# Side-chain replacements in an antibody Fv modelled against Immunity protein 53

The binder covers a surface of Immunity protein 53, from Actinomycetes, where helices, strands and loops bring aliphatic, aromatic and charged side chains together. The target sequence may represent only one domain of the protein. Every structure and binding outcome discussed here is computed rather than measured.

Target sequence: MNAESITELLRAVGIPNGIVSIGVEADNTWCLLRDSDGDGWEVFWREQGNRYDWARFTSETVACHYLFGRLTWSQVVRGVVGVLEQGERGVVDEAVRRQG

Starting antibody Fv: VH: QVQLVQSGAEVKKPGASVKVSCKASGYTFTFDVIHWVRQAPGQGLEWMGWIIIYNGKTNYTQMFQGRVTMTRDTSISTAYMEVSRLRSDDTAVYYCARENFFPFSRFHLDVWGKGTTVTVSS VL: QSALTQPPSASGSPGQSVTISCTGTSSDDGTLLFVSWYQQHPGKAPKLMIYEASKRPSGVPDRFSGSKSGNTASLTVSGLQAEDEADYYCSSYALGGKIVFGGGTKLTVL

Predicted starting complex, target first:
Amino acid sequence: MNAESITELLRAVGIPNGIVSIGVEADNTWCLLRDSDGDGWEVFWREQGNRYDWARFTSETVACHYLFGRLTWSQVVRGVVGVLEQGERGVVDEAVRRQG
Amino acid sequence: QVQLVQSGAEVKKPGASVKVSCKASGYTFTFDVIHWVRQAPGQGLEWMGWIIIYNGKTNYTQMFQGRVTMTRDTSISTAYMEVSRLRSDDTAVYYCARENFFPFSRFHLDVWGKGTTVTVSS
Amino acid sequence: QSALTQPPSASGSPGQSVTISCTGTSSDDGTLLFVSWYQQHPGKAPKLMIYEASKRPSGVPDRFSGSKSGNTASLTVSGLQAEDEADYYCSSYALGGKIVFGGGTKLTVL
């Protein structure tokens, strides 16, 4: 999972694309940016020009996994994402099978 | 300013339906979760359910299953709650409330509408 | 009957501290996972005072504090003032996406 693929994977678990901003800082989004030195990655929520829950990672993959976990946790608590019943198929399972 | 503006008071007869609106302003509505909470006269707060705005998914308390419908229109930043087959014990103030979505906890109601009084009398 | 139990009333004199309890049941709905406290003055909408058991939103005075131990959450109002006279509700988020409110506590300032 990387900055190019994370948005599609988030949408697959019910997180809309507009809640995340990749490469560009924007209000009312979770931002995923390369830091000012270009050798790391920053993740934070931005609201009214302020940055909240700021975190920095040296790995793009780690930053993406952090953001993914941060956003999908709520979908589990709301009961939107969970264990499939026997015989059910998930959206990701269908996508993987088709590309397969 | 972030606020939720609710429709005006309603008087209904038993067996009728009521639809209350909740218009959001001052923030991005599309990514919200809107909760509906009612309060009968002299009573406590009673959670009715929520709607996830971007996809329309709902979750209702069991007492209201089959009688409540929560919808939204993102083009006008408005959530709706409709209760059908009204009874006199549905007389209450009906609040809409926003779940704080980010950056911290997602499970508290940080902005409330002023409430809509619904009176059900024969 | 609520899965969250609050005393129906509490009281204190100006300048004192008052603690309001919120006790979950042993049932699934009484787990106290994400406890919030709301203040409600007569004729007004509820206002969030505490979230995640102990955190204050911006604009809420630091004399309001919250804690949780085991299956009991507590709201403490120190330096009690006349405007603190109101109804107070705890709430919890249950797994499966539902919210439960306590029955409410009327706080009287003597």

The prefixes H: and L: mark the binder's heavy and light chains, and unprefixed residues belong to the target. Numbering runs sequentially along each chain and follows no antibody convention. Each candidate is made from, and compared with, the parent, meaning the best design so far.

## 1. H:p.Glu99Trp

H:Glu99, in CDR-H3, forms a salt bridge with Arg78 on a target helix. Following H:p.Glu99Trp, the binder is predicted to bind more weakly. No reliable pose emerges, plausibly because a bulky, neutral indole cannot supply the countercharge that the arginine needs.

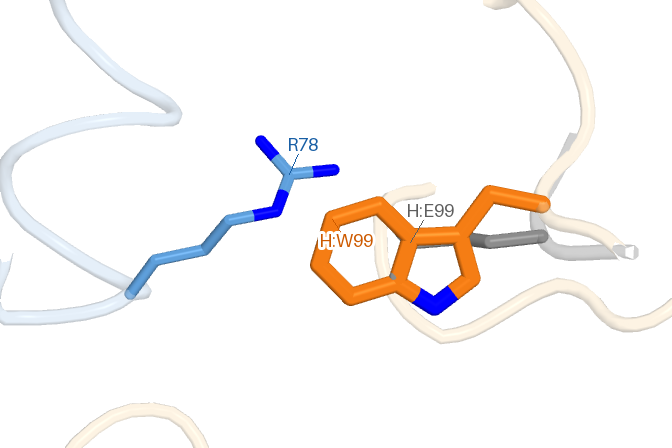
H:p.Glu99Trp beside Arg78, with the old side chain in gray, the new one in orange and the target in blue. Only one of the repeated predictions is pictured each time, with dashes for its possible hydrogen bonds; a bond that most other predictions lack is treated as absent in the text.

## 2. L:p.Leu95Ile

L:Leu95, in CDR-L3, makes no persistent contact with the target. In the L:p.Leu95Ile variant, the modelled association is about as strong as in the parent. Isoleucine also stays clear of the target, so exchanging these isomers probably matters little. The parent is retained.

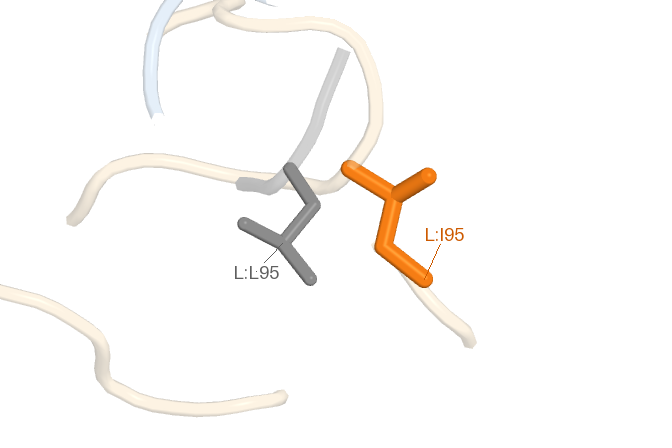
Close-up of L:p.Leu95Ile, with no target residue near enough to be drawn.

## 3. H:p.Phe31Arg, H:p.Glu99Tyr and H:p.Phe102Val

H:Phe31, in CDR-H1, rests on Pro16, Gly18 and Ile19. In CDR-H3, H:Glu99 pairs with Arg78, and H:Phe102 lies against Ile19, Trp45 and Leu71. Judged against the parent, this candidate's predicted hold is looser. Its placement is uncertain, and the loss of either ring or of the salt bridge could be responsible.

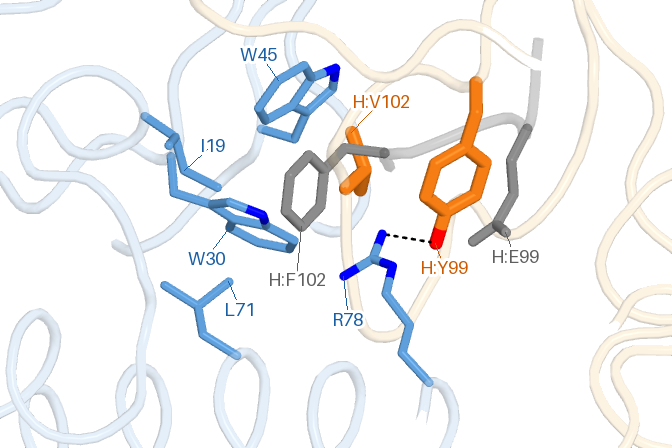
H:p.Phe102Val and H:p.Glu99Tyr with Ile19, Trp30, Trp45, Leu71 and Arg78.

## 4. H:p.Phe31Tyr

This replacement adds a hydroxyl to the ring covering Pro16, Gly18 and Ile19. By prediction, it leaves complex formation essentially unaffected. Tyrosine keeps that packing and hydrogen-bonds to the Gly18 backbone, while H:Phe102 loses touch with Leu71. Gain and loss may cancel, and the parent stands.

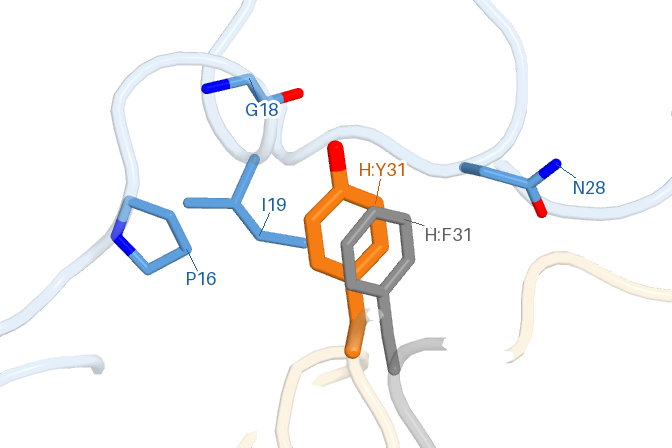
H:p.Phe31Tyr with Pro16, Gly18, Ile19 and Asn28.

## 5. H:p.Phe31Tyr, H:p.Ile52Gly and H:p.Pro103Leu

H:Phe31 covers the Pro16 patch, H:Ile52 in CDR-H2 grazes Arg78, and H:Pro103 in CDR-H3 sits against Trp45. For this combination, the model expects binding to fall, and it finds no dependable pose. Since the tyrosine is tolerated alone, suspicion rests on the other two replacements, either of which could alter loop shape.

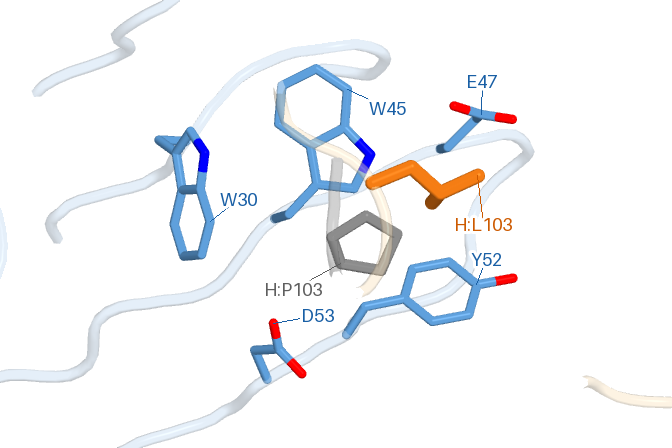
H:p.Pro103Leu with Trp30, Trp45, Glu47, Tyr52 and Asp53.

## 6. H:p.Phe107Tyr

H:Phe107, in CDR-H3, lies along a target helix at Ser74 and Val77. Predicted binding under H:p.Phe107Tyr is impaired. The complex cannot be placed with confidence, which suggests that this site lacks either room or a hydrogen-bonding partner for the hydroxyl.

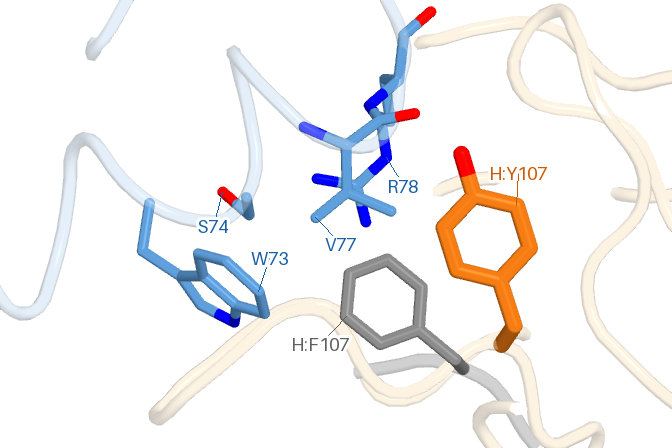
H:p.Phe107Tyr with Trp73, Ser74, Val77 and Arg78.

## 7. H:p.Phe31Trp

Here the ring over Pro16, Gly18 and Ile19 is enlarged. Following H:p.Phe31Trp, the binder is expected to bind about as strongly as before. The indole covers the same residues, and H:Thr28 now meets the target's Asn28. The patch seems to accept any of the three aromatics, and the parent is kept.

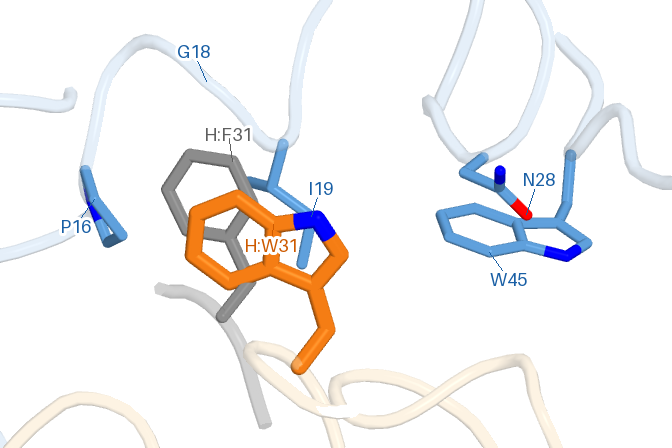
H:p.Phe31Trp with Pro16, Gly18, Ile19, Asn28 and Trp45.

## 8. H:p.Arg106Glu

H:Arg106, in CDR-H3, holds a positive charge close to that of Arg78. In the H:p.Arg106Glu variant, the computed association is stronger than in the parent. The glutamate has no lasting contact in this model, but the pose shifts: the H:Pro103 backbone hydrogen-bonds to Trp30, and H:Phe104 packs against the same residue. Relief of charge repulsion is the likely cause. This candidate becomes the parent.

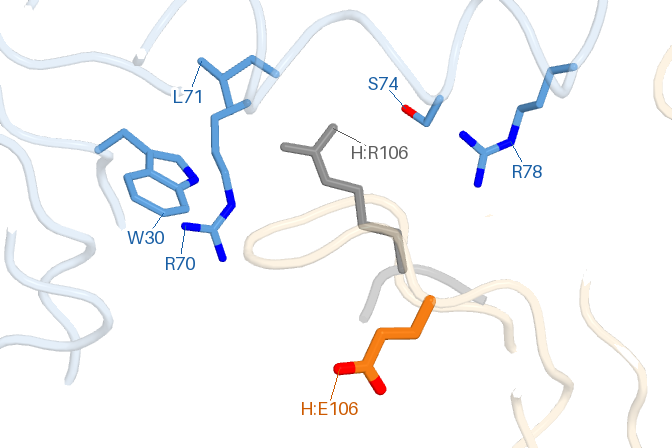
H:p.Arg106Glu with Trp30, Arg70, Leu71, Ser74 and Arg78.

## 9. H:p.Val33Glu

H:Val33, in CDR-H1, packs against Arg78. Judged against the parent, the variant's modelled hold is neither firmer nor looser. Glutamate keeps the packing and adds a salt bridge to Arg78, while H:Lys57 leaves Val80. With H:Glu99 already serving that arginine, another carboxylate may only repay the cost of shedding its water. The replacement is not kept.

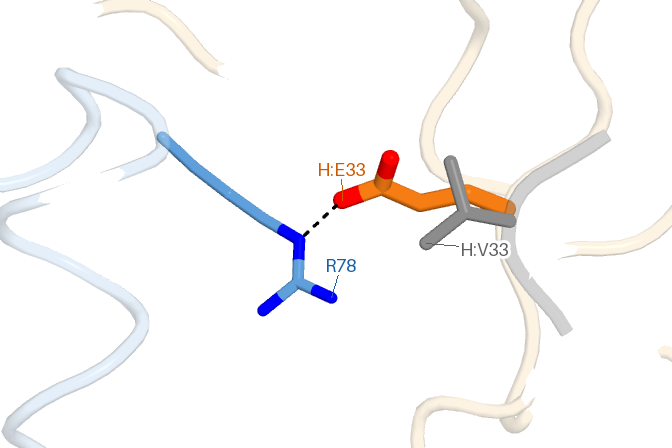
H:p.Val33Glu beside Arg78.

## 10. H:p.Val33Leu

The same valine against Arg78 now gives way to a longer aliphatic side chain. H:p.Val33Leu is predicted to favor complex formation. Leucine still packs on Arg78, but the pose shifts, bringing H:Tyr54 onto Arg11 and Ile15 and moving H:Phe101 from Arg78 to Pro16. H:Phe102 leaves Ile19, and the H:Pro103 hydrogen bond to Trp30 is lost. Added nonpolar bulk may reseat the loops without glutamate's desolvation cost. This candidate is the new parent.

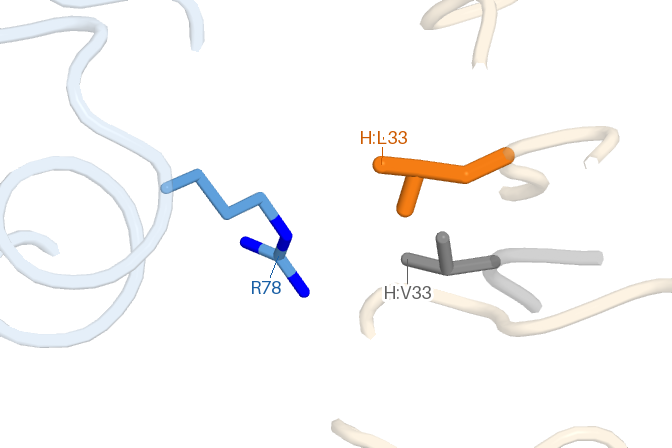
H:p.Val33Leu beside Arg78.

## 11. H:p.Phe104Pro

H:Phe104, in CDR-H3, contacts the strand residues Trp45 and Tyr52. For H:p.Phe104Pro, the model expects binding to fall. Of that pair, proline keeps only Trp45. In the shifted pose, H:Phe102 regains Ile19 and H:Pro103 engages Trp30 and Arg70, but H:Tyr54 leaves Arg11 and Ile15. With these neighboring residues, the gains apparently fail to offset the lost packing.

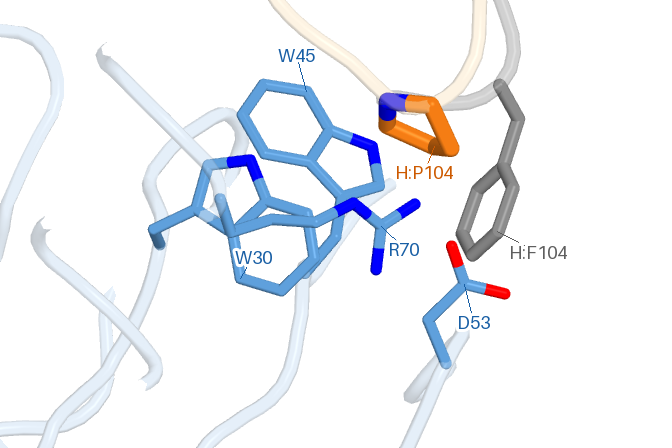
H:p.Phe104Pro with Trp30, Trp45, Asp53 and Arg70.

## 12. H:p.Thr28Asn, H:p.Phe31Tyr and H:p.Phe104Pro

In CDR-H1, H:Thr28 has no stable contact and H:Phe31 covers Pro16 and Gly18, while H:Phe104 meets Trp45 and Tyr52. Modelled binding under these replacements is impaired. The pose shifts, and H:Tyr31 extends to Ile19, but neither H:Asn28 nor H:Pro104 holds the target, and H:Tyr54 again leaves Arg11 and Ile15. The proline, unfavorable alone in this parent, may account for the decline.

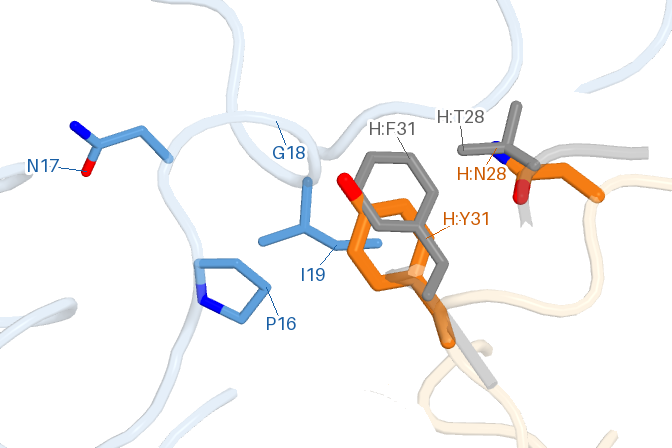
H:p.Phe31Tyr and H:p.Thr28Asn with Pro16, Asn17, Gly18 and Ile19.

## 13. H:p.Asn100Lys

H:Asn100, in CDR-H3, only brushes Arg78. Following H:p.Asn100Lys, the binder is predicted to bind more weakly. Lysine forms a salt bridge with Glu47, and L:Asp28 forms another with Arg97, but H:Tyr54 loses Arg11 and Ile15, and H:Phe101 loses Pro16. The new ion pairs may be worth less than this packing, and a positive charge near Arg78 could add a penalty.

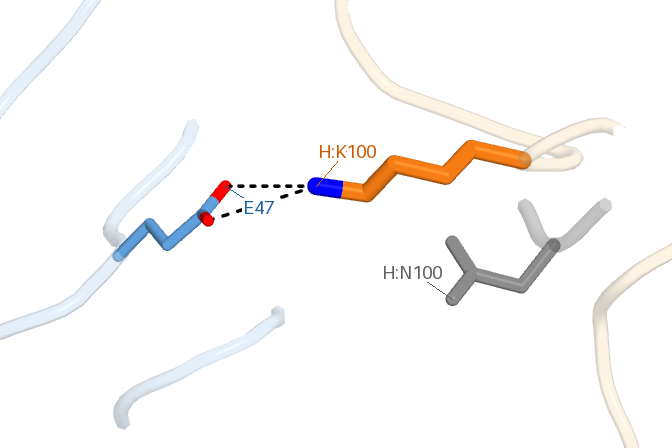
H:p.Asn100Lys beside Glu47.

## 14. H:p.Phe31Asn, H:p.Glu99Val and H:p.Phe104Leu

H:Phe31 rests on Pro16 and Gly18, H:Glu99 pairs with Arg78, and H:Phe104 contacts Trp45 and Tyr52. In this variant, the computed association is far weaker than in the parent, and no credible pose results. Two rings and a salt bridge disappear together, so their contributions cannot be separated.

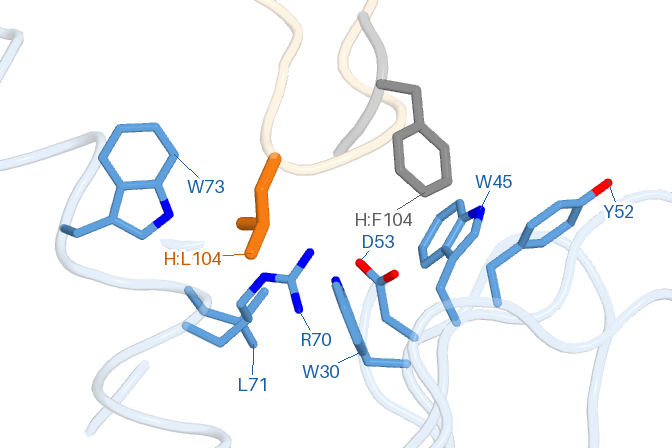
H:p.Phe104Leu with Trp30, Trp45, Tyr52, Asp53 and nearby helix residues.

## 15. H:p.Tyr54Leu, H:p.Glu106Trp and L:p.Gly97Tyr

H:Tyr54, in CDR-H2, packs against Arg11 and Gly14 through Asn17, hydrogen-bonding to the last. In this parent, H:Glu106 hydrogen-bonds to Ser74 and pairs with Arg78, while L:Gly97 in CDR-L3 skims Val77, Arg78 and Gly79. Judged against the parent, the predicted hold is far looser. The pose is unresolved; lost polar contacts and crowding by two large rings are both possible causes.

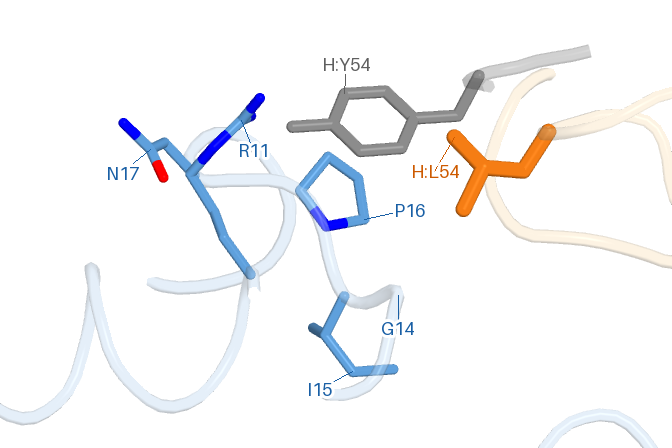
H:p.Tyr54Leu with Arg11, Gly14, Ile15, Pro16 and Asn17.

## 16. H:p.Lys57Ile, H:p.Phe101Met and H:p.Phe104Pro

H:Lys57, in CDR-H2, lies against Val80. In CDR-H3, H:Phe101 covers Ile15, Pro16 and Gln75, and H:Phe104 meets Trp45 and Tyr52. Together, the replacements are predicted to favor complex formation.

H:Ile57 hardly reaches Val80, the H:Met101 backbone hydrogen-bonds to Arg78, and H:Pro104 keeps Trp45. As the pose shifts, H:Phe102 takes over Ile15 and Pro16, and H:Tyr54 trades Arg11 and Ile15 for a hydrogen bond to the Gly14 backbone. H:Trp50 leaves Arg78. Because the proline is unfavorable alone, the gain seems to require one or both companions, perhaps through repacking of CDR-H3. All three are carried forward.

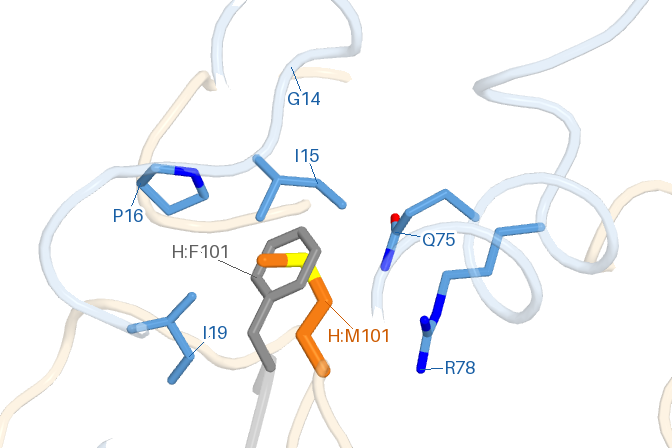
H:p.Phe101Met with Gly14, Ile15, Pro16, Ile19, Gln75 and Arg78.

## 17. H:p.Thr28Asn, H:p.Phe31Tyr and H:p.Pro103Ser

H:Thr28 lacks a regular partner, H:Phe31 covers Pro16, Gly18 and Ile19, and H:Pro103 packs against Trp30 and Arg70, with a backbone hydrogen bond to Trp30. For this combination, the model expects binding to rise.

H:Asn28 remains free, H:Tyr31 keeps the same patch, and H:Ser103 meets Trp45. H:Phe102 gains Gln75 and takes up the backbone bond to Trp30, while H:Met101 loses its hydrogen bond to Arg78. Removing one of two consecutive prolines may let the loop settle, although no candidate isolates the serine. This design becomes the parent.

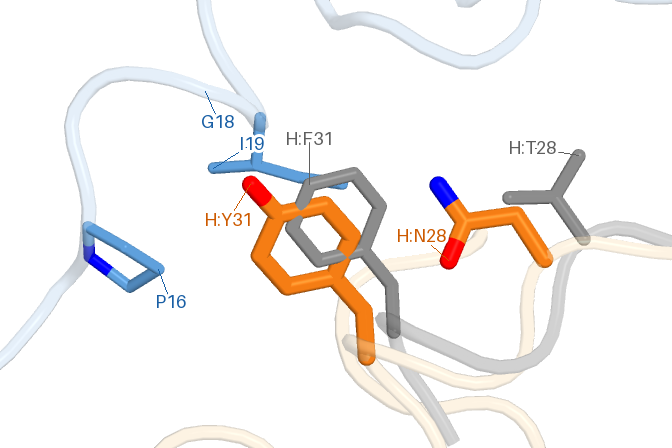
H:p.Phe31Tyr and H:p.Thr28Asn with Pro16, Gly18 and Ile19.

## 18. H:p.Phe102Leu, L:p.Phe34Arg and L:p.Gly97Asn

H:Phe102 contacts Ile15, Pro16, Ile19, Leu71 and Gln75, and its backbone bonds to Trp30. L:Phe34, in CDR-L1, rests on Trp73, and L:Gly97 makes a main-chain hydrogen bond with Val77. Predicted binding under these replacements is severely impaired, with no trustworthy pose. Leucine may underfill the hydrophobic site, arginine brings charge to an aromatic contact, and asparagine may distort CDR-L3, but none can be singled out.

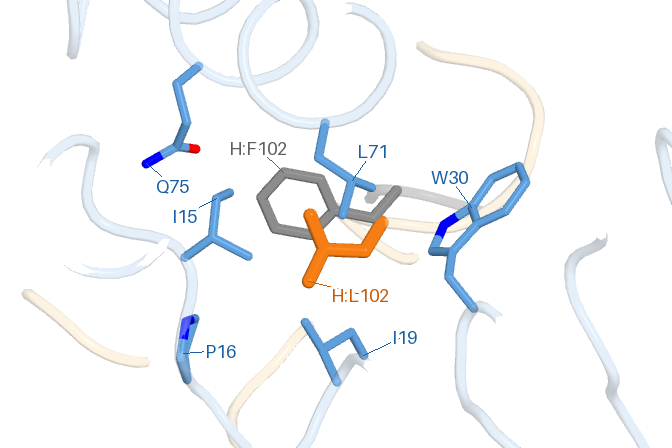
H:p.Phe102Leu with Ile15, Pro16, Ile19, Trp30, Leu71 and Gln75.

## The resulting design and the target's preferences

Candidate 17 is the best overall, with a confidently modelled interface and predicted binding far better than at the start. It carries H:p.Thr28Asn, H:p.Phe31Tyr, H:p.Val33Leu, H:p.Lys57Ile, H:p.Phe101Met, H:p.Pro103Ser, H:p.Phe104Pro and H:p.Arg106Glu, with an unchanged light chain.

Final antibody Fv: VH: QVQLVQSGAEVKKPGASVKVSCKASGYNFTYDLIHWVRQAPGQGLEWMGWIIIYNGITNYTQMFQGRVTMTRDTSISTAYMEVSRLRSDDTAVYYCARENMFSPSEFHLDVWGKGTTVTVSS VL: QSALTQPPSASGSPGQSVTISCTGTSSDDGTLLFVSWYQQHPGKAPKLMIYEASKRPSGVPDRFSGSKSGNTASLTVSGLQAEDEADYYCSSYALGGKIVFGGGTKLTVL

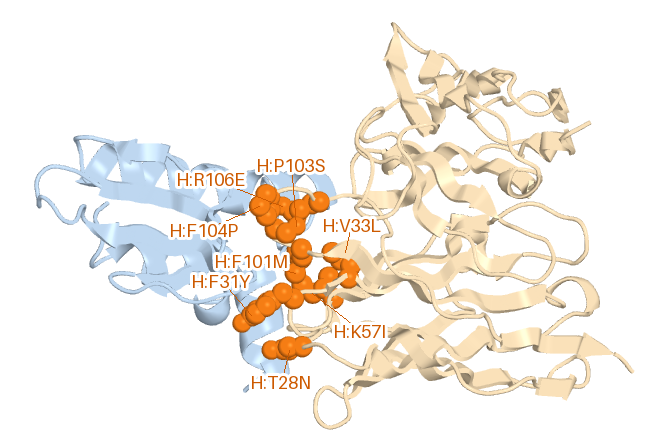
The final complex, with the target in pale blue, the binder in pale orange and side chains that differ from the start as orange spheres.

The predictions favor surrounding Arg78 with carboxylates at H:99 and H:106 and nonpolar packing from H:Leu33 and H:Met101. They favor an aromatic ring at H:31 over Pro16, Gly18 and Ile19, and phenylalanine at H:107 along the helix from Trp73 to Arg78. H:Phe102 spans the hydrophobic site around Ile19 and Leu71, H:Tyr54 holds the Gly14 loop, L:Phe34 covers Trp73, and L:Gly96 and L:Gly97 bond to the Val77 backbone. These residues appear worth keeping, although none is tested alone. H:Ser103 and H:Pro104, against Trp45, are supported only in combination with other replacements.

The predictions disfavor positive charge near Arg78, loss of the H:99 carboxylate, a hydroxyl on the H:107 ring, and proline at H:104 introduced alone. They also give no reason to pursue an extra salt bridge at the expense of established packing.